Scientist: The target is the ATP-binding protein of a zinc/manganese transport system from Pseudobacteriovorax antillogorgiicola. Its site combines loops with parts of helices and a strand, and the binder is a helical miniprotein of 68 residues.

Target: MISSQEHTKLILELDSFQAHIAHHPLFQPVNLQLYEGEVAIVQGPNGSGKTTLMRAIAGLQQNYSGTLKKYVSSDEFVYQAQSHNISSHLPYTIGDVVTMGTGIEFEKMIELGLVDVALAKRKWNFASGGERQRALISRSMLSHPRLLLLDEPFNHLDVNHAGLVLKRLGDYFETPGLPSMVIIAHGEERQMLVDAFNPKLVDLKPVERSS

Starting binder: SKKEVKEFFDETLKAMRGLMATQDEFDVLGVLQKKLEDPKVLKKFEKMSPEERQEALKKLLKEIKNAQ

Co-folded model of the target and the binder:
Amino acid sequence: MISSQEHTKLILELDSFQAHIAHHPLFQPVNLQLYEGEVAIVQGPNGSGKTTLMRAIAGLQQNYSGTLKKYVSSDEFVYQAQSHNISSHLPYTIGDVVTMGTGIEFEKMIELGLVDVALAKRKWNFASGGERQRALISRSMLSHPRLLLLDEPFNHLDVNHAGLVLKRLGDYFETPGLPSMVIIAHGEERQMLVDAFNPKLVDLKPVERSS
Amino acid sequence: SKKEVKEFFDETLKAMRGLMATQDEFDVLGVLQKKLEDPKVLKKFEKMSPEERQEALKKLLKEIKNAQ
């Protein structure tokens, strides 16, 4: 508790922010000031633009109005998209998926304890949904980012696997460095995050004419 | 076949786009996409078995990342 009060640096700022599709805002303007060690939950009805907001923060969507400022460099944040956006027919191992594009070698992944050797050698196509999701969460932590952007990391998980993901997140937030997170979650898993992290809430209210 | 290789490239690029979320990773993906559009690369991959294609693409990714 006391150490987090000494590190109140701003990590992410949204000021009157609206993501757009074509020429239409998806939601009413939102504001957020996220500081080191803080968690924010993005919530709103399906189709309200939650994923589009996350993509904008990640630098993958430039069609927006208002202010979006990240106070971390590009190598200090990680965006983990929804797992269902990743093909179940990917012809690689779990270890390949965890390290692909990161520049971090298989041996380093194992040394960090993120996945064990047996899981790392399993083919992605034969892994359970829970194993895949734990691998993706481990990937997001591989570089020890100051800002995690997680899009529905509990989606399609049973209660046991959701608990393991939550525990992994909790363990990560106990590490030094005061990492911050923006996360999309629903239902019981959203409540678990509220209980665990006492997060800020970003509530997306659709614009009636948005598609 | 040429069709099989194109499908392999398309599936890999789609999967990587879902995994890539940092500027460095997007730079790597952009370079990869350009290289996979080269007909000479396509022709080289056609001569490989499916397993060889997987290994060659992983090696190409490492080369691109190391060149960053």

Colleague: Every structure and outcome here is computed, not measured. Substitutions are in the binder, and the residues they contact are the target's. Each design is compared with the reference, the best so far.

Scientist: Gln54, in helix 4, rests against target Pro91. Does Gln54Leu bind better or worse?

Colleague: Better, by prediction, so it becomes the reference. Leucine covers both Pro91 and Tyr92, probably suiting their rings better than a polar amide. Binder Thr12 also gains a hydrogen bond to Tyr92.

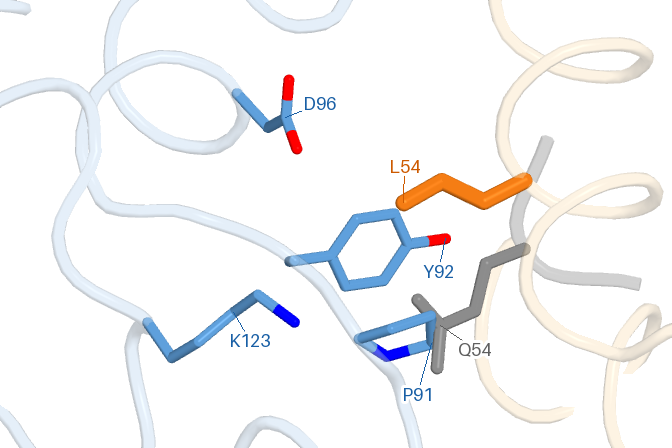
Gln54Leu near Pro91 and Tyr92, with the old side chain gray, the new one orange and target residues blue. Dashes in these pictures mark polar contacts in a single prediction; the discussion ignores those that don't recur across predictions.

Scientist: Thr12Gln changes that hydrogen-bonding residue in helix 1. Keep or cut?

Colleague: Cut; predicted binding worsens. Glutamine touches Tyr92 but loses the bond, perhaps because its longer reach fits poorly in this setting.

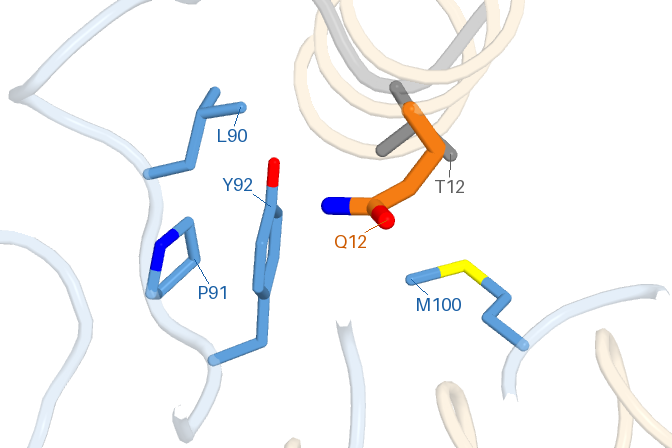
Thr12Gln near Leu90, Pro91 and Tyr92.

Scientist: Gly18, in helix 1, hydrogen-bonds to His84 through its backbone. What happens with Gly18Ser?

Colleague: Predicted binding stays put, and glycine remains. Serine contacts His84 and Asn85 and bonds to the Asn85 backbone, possibly just trading one bond for another.

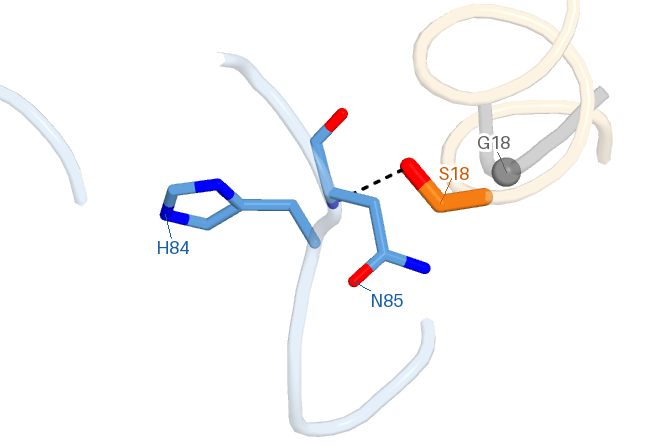
Gly18Ser beside His84 and Asn85.

Scientist: What's the likely effect of Ala15Ser + Leu42Arg + Leu54Phe? Ala15 touches Ile86, Leu42 has no lasting contact, and Leu54 covers Pro91 and Tyr92.

Colleague: A predicted loss. Ser15 bonds to the Asn85 and Ser87 backbones, Arg42 stays unengaged, and Phe54 adds Asp96. Binder Thr12 loses its Tyr92 bond, which may matter, but no single substitution can be blamed.

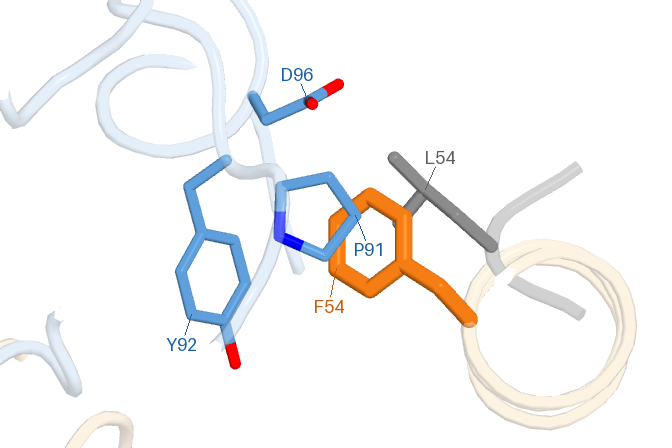
Leu54Phe near Pro91, Tyr92 and Asp96.

Scientist: Summarise Leu19Asp + Pro50Ala + Leu61Glu + Lys62Gly. Leu19 contacts His84, Val97 and Arg139, its backbone also bonding to Arg139. Pro50 has no regular partner, Leu61 touches Met100, and Lys62 pairs with Glu105.

Colleague: Greatly reduced binding is predicted, with no reliable placement on the target. Charging two hydrophobic contacts while removing a salt bridge could all contribute.

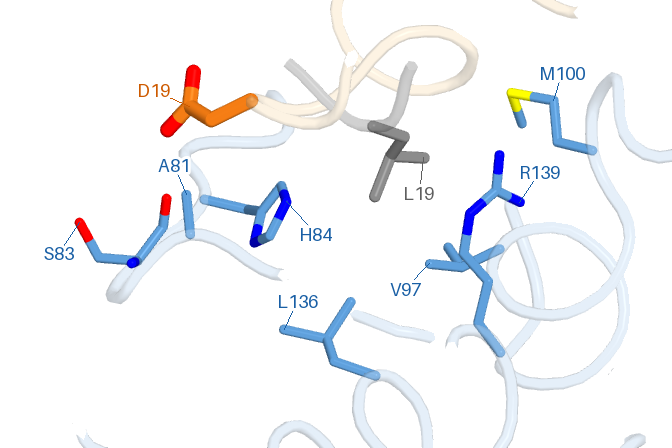
Leu19Asp, laid onto the reference pose, near His84, Val97 and Arg139.

Scientist: Is Glu11Gln + Ala15Lys + Ala21Lys harmful or helpful? The old residues touch Leu90, Ile86 and Val78, respectively.

Colleague: Very harmful, the prediction suggests, and the binder's position becomes uncertain. Long, charged lysines may fit badly where alanines meet hydrophobic residues, though their share isn't isolated.

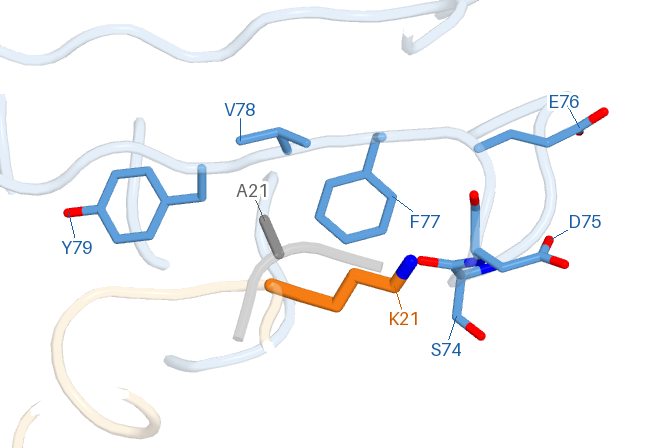
Ala21Lys near Phe77, Val78 and Tyr79.

Scientist: Glu11 leans on Leu90 from helix 1. Is Glu11Arg better or worse?

Colleague: Worse; predicted binding drops, and no dependable arrangement emerges. The charge is reversed, but a contact with leucine doesn't explain why that would hurt.

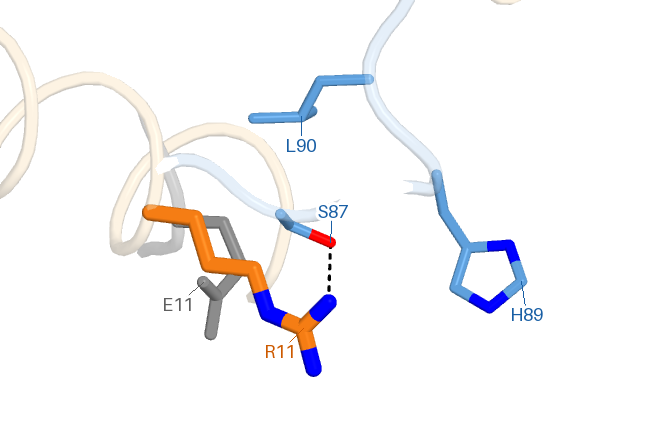
Glu11Arg near Ser87, His89 and Leu90.

Scientist: Met20, in a loop, only grazes Arg139. Your call on Met20Ser?

Colleague: Indifferent; predicted binding is flat, so methionine stays. Serine makes no lasting contact, suggesting there is little to lose here.

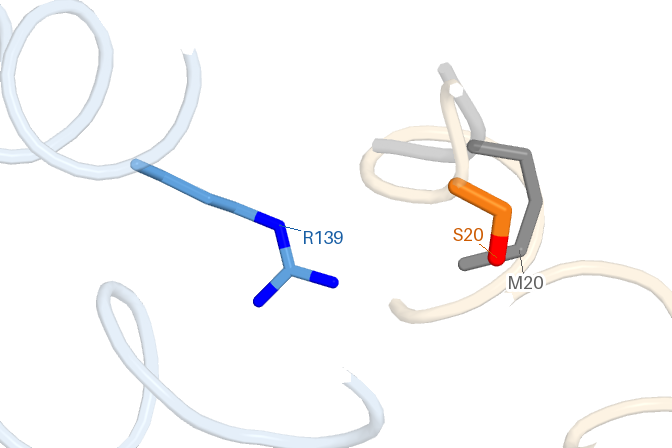
Met20Ser near Arg139.

Scientist: And what happens if Met20Tyr puts a ring at that lightly touching position?

Colleague: Predicted binding decreases. Tyrosine reaches Gly101 and Arg139, but binder Glu25 loses its salt bridge to Arg139, and binder Lys65 leaves Gly103. The ring may disturb more useful interactions than it supplies.

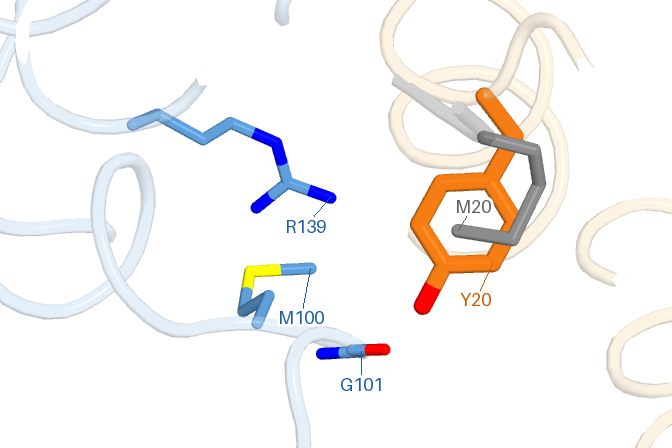
Met20Tyr near Met100, Gly101 and Arg139.

Scientist: What's the likely effect of Leu19Asp alone, replacing the helix 1 leucine against His84, Val97 and Arg139?

Colleague: A large predicted loss, with no trustworthy bound structure. This substitution is damaging even without its earlier companions. Burying a carboxylate beside Val97 probably costs more than nearby Arg139 can repay.

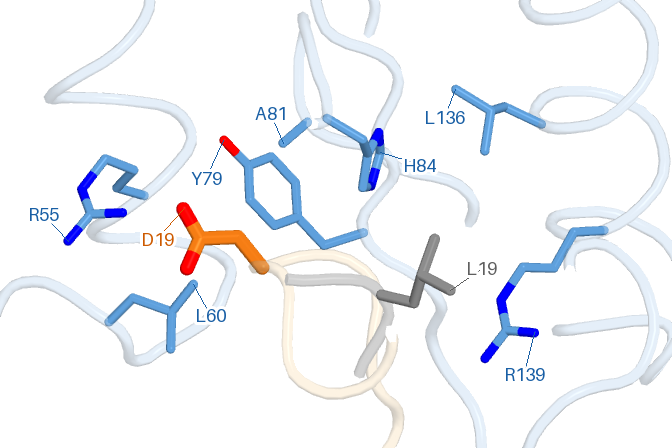
Leu19Asp, laid onto the reference pose, near His84, Leu136 and Arg139.

Scientist: Summarise Leu54Trp, where leucine covers Pro91 and Tyr92.

Colleague: Reduced binding, as modelled. Tryptophan keeps both, adds Met100 and hydrogen-bonds to Asp96. Yet binder Thr12 loses its Tyr92 bond, as in the design containing Phe54, so bulk here may unsettle that pairing.

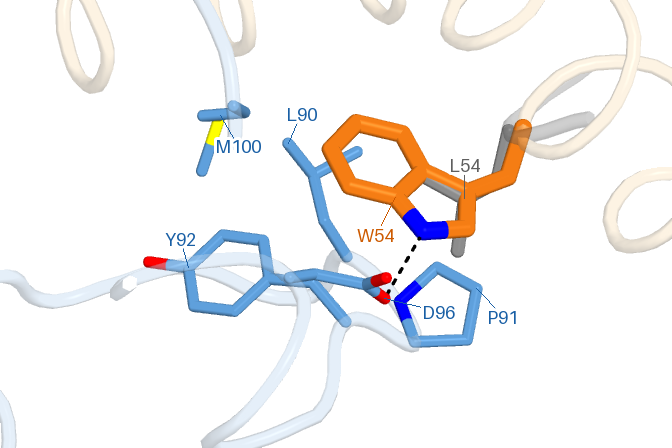
Leu54Trp among Pro91, Tyr92, Asp96 and Met100.

Scientist: Ala15 meets Ile86 from helix 1. Is Ala15Val harmful or helpful?

Colleague: Neither, by prediction, and alanine stays. Valine touches the same residue, so its extra carbons apparently fit without finding anything new.

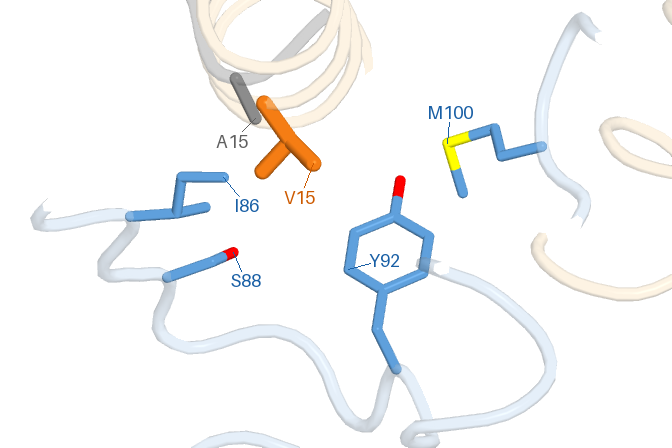
Ala15Val near Ile86 and Tyr92.

Scientist: Is Thr12Gln + Leu19Phe + Ala21Asn better or worse? Thr12 bonds to Tyr92, Leu19 lies against His84, Val97 and Arg139, and Ala21, in the loop, touches Val78.

Colleague: Far better in predicted binding, and all three enter the reference. Phe19 spans Leu90, Tyr92, Val97, Met100 and Arg139, retaining the backbone bond. Asn21 keeps Val78 and adds a hydrogen bond to Ser140. Gln12 now bonds to Tyr92, which it fails to do alone. Fuller hydrophobic packing with polar bonds alongside plausibly explains the gain, but the credit can't be divided.

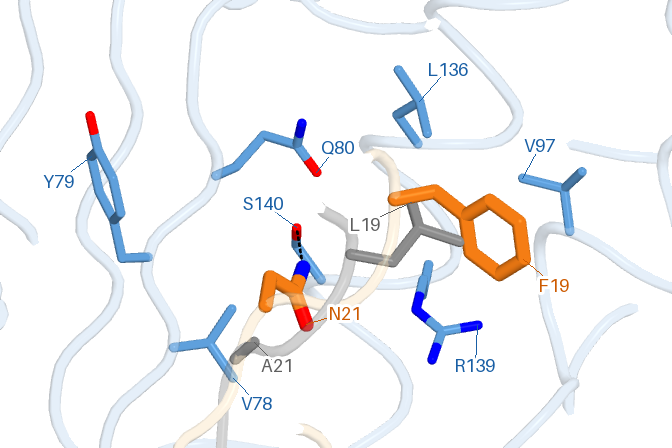
Leu19Phe + Ala21Asn near Val78, Val97, Arg139 and Ser140.

Scientist: In this reference, Gly18 only brushes Ile86. Keep or cut Gly18Ser?

Colleague: Cut; predicted binding worsens. Serine again meets His84 and bonds to the Asn85 backbone, but binder Phe19 loses Leu90, and helix 4 loses contacts with Gly101 and Thr102. That bond may come at the price of packing elsewhere.

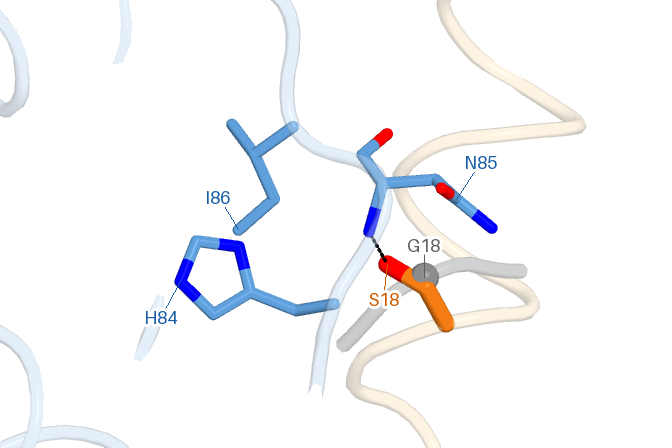
Gly18Ser beside His84, Asn85 and Ile86.

Scientist: What happens with Ala15Ser + Gly18Ser + Gln23Lys + Leu54Phe? Ala15 skims Leu90 and Tyr92, Gly18 skims Ile86, Gln23 touches Ser74 from helix 2, and Leu54 covers Pro91 and Tyr92.

Colleague: Predicted binding increases, making this the reference. Ser15 contacts Ile86 and Tyr92 and bonds to the Ser87 backbone, while Ser18 bonds to the Asn85 backbone. Lys23 hardly reaches Ser74, Phe54 keeps both partners, and binder Phe19 trades Leu90 for Ile86. The serines may grip the target loop together. Three of these substitutions appear in earlier losing designs, so context seems to matter.

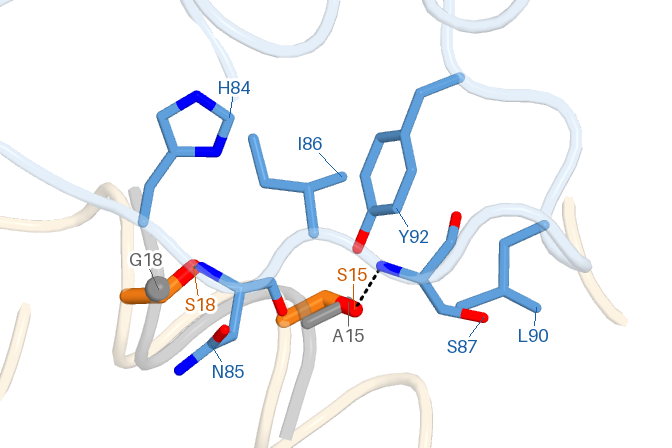
Ala15Ser + Gly18Ser along His84, Asn85, Ile86 and Ser87.

Scientist: Phe8, in helix 1, sits against Leu90. What's the likely effect of Phe8His?

Colleague: No real change is predicted, so phenylalanine stays. Histidine scarcely touches Leu90, but binder Phe54 picks up that contact, perhaps compensating. Binder Gln12 now bonds to Tyr92 through backbone instead.

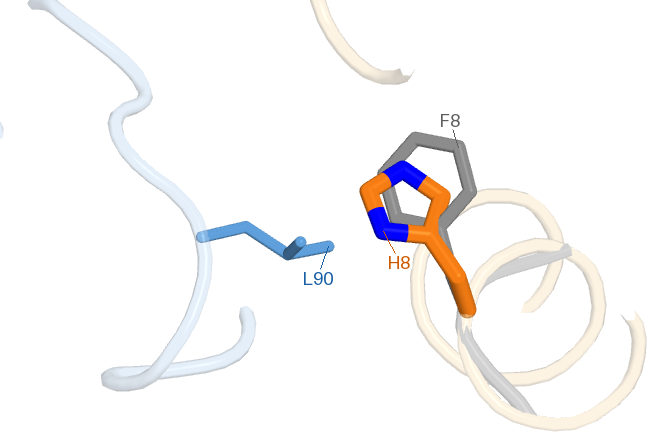
Phe8His beside Leu90.

Scientist: Summarise Ser18Gly + Phe19Gln + Asn21Ser + Phe54Gln. Ser18 bonds to Asn85 and Asn21 to Ser140. Phe19 contacts Ile86, Tyr92, Val97, Met100 and Arg139, and Phe54 covers Pro91 and Tyr92.

Colleague: Sharply reduced binding is predicted, without a credible docked structure. Two aromatic contacts turn polar and two hydrogen-bonding side chains shrink, which probably removes too much support at once.

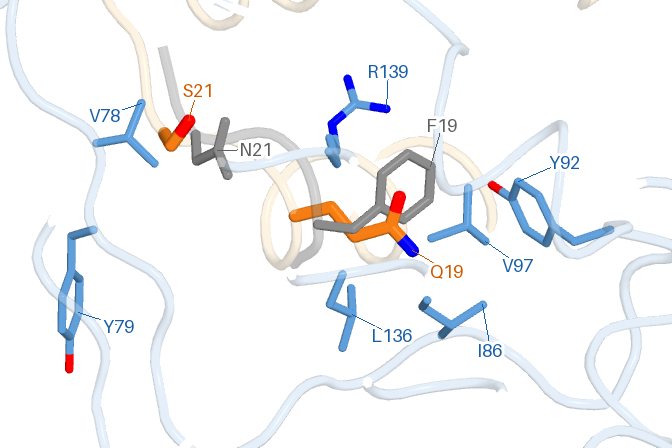
Phe19Gln + Asn21Ser, laid onto the reference pose, near Val78, Tyr92, Val97 and Arg139.

Scientist: Is Phe19Ala harmful or helpful, given that ring's hydrophobic neighbours and the backbone bond to Arg139?

Colleague: Harmful, according to the prediction. Alanine keeps the backbone bond but none of the packing, and binder Asn21 loses its Ser140 bond. The side chain apparently fills the space and may steady the adjoining loop.

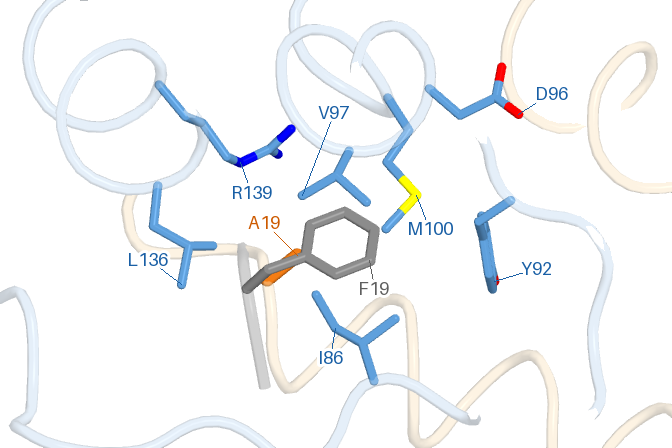
Phe19Ala among Ile86, Tyr92, Val97, Met100 and Arg139.

Scientist: Which design comes out best overall?

Colleague: The one carrying Thr12Gln + Ala15Ser + Gly18Ser + Leu19Phe + Ala21Asn + Gln23Lys + Gln54Phe relative to the start. Its predicted binding is far better, with a confidently modelled interface.

Final binder: SKKEVKEFFDEQLKSMRSFMNTKDEFDVLGVLQKKLEDPKVLKKFEKMSPEERFEALKKLLKEIKNAQ

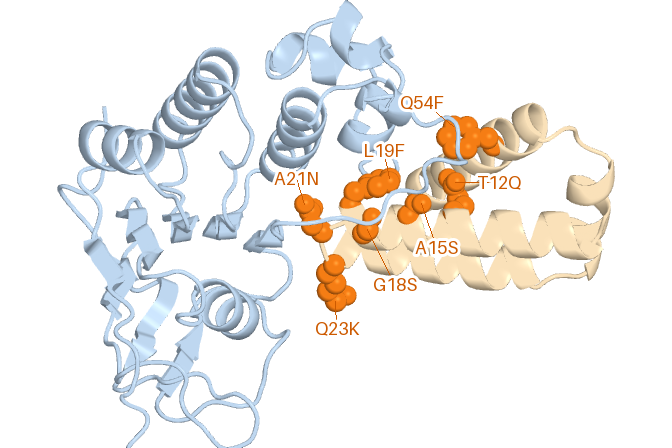
The final complex, with the target pale blue, the binder pale orange and side chains that differ from the start as orange spheres.

Scientist: So what does this target want from a binder?

Colleague: The predictions favor a large hydrophobic side chain at binder position 19, with phenylalanine against target Ile86, Tyr92, Val97 and Met100. At position 54 they favor leucine or, in the final combination, phenylalanine over Pro91 and Tyr92.

Around these, they favor neutral hydrogen-bonding residues: Gln12 to Tyr92, Ser15 and Ser18 to the target loop's backbone, and Asn21 to Ser140. These gain only in combinations, and neither Gln12 nor Ser18 helps alone.

The best design also retains binder Met16 and Leu61 against Met100, and salt bridges from binder Glu25, Lys58 and Lys62 to target Arg139, Asp96 and Glu105, respectively, though none is tested singly.

The predictions argue against aspartate or alanine at binder position 19, arginine at 11, tyrosine at 20 and tryptophan at 54. They favor added contacts that leave the neighbouring interactions largely intact.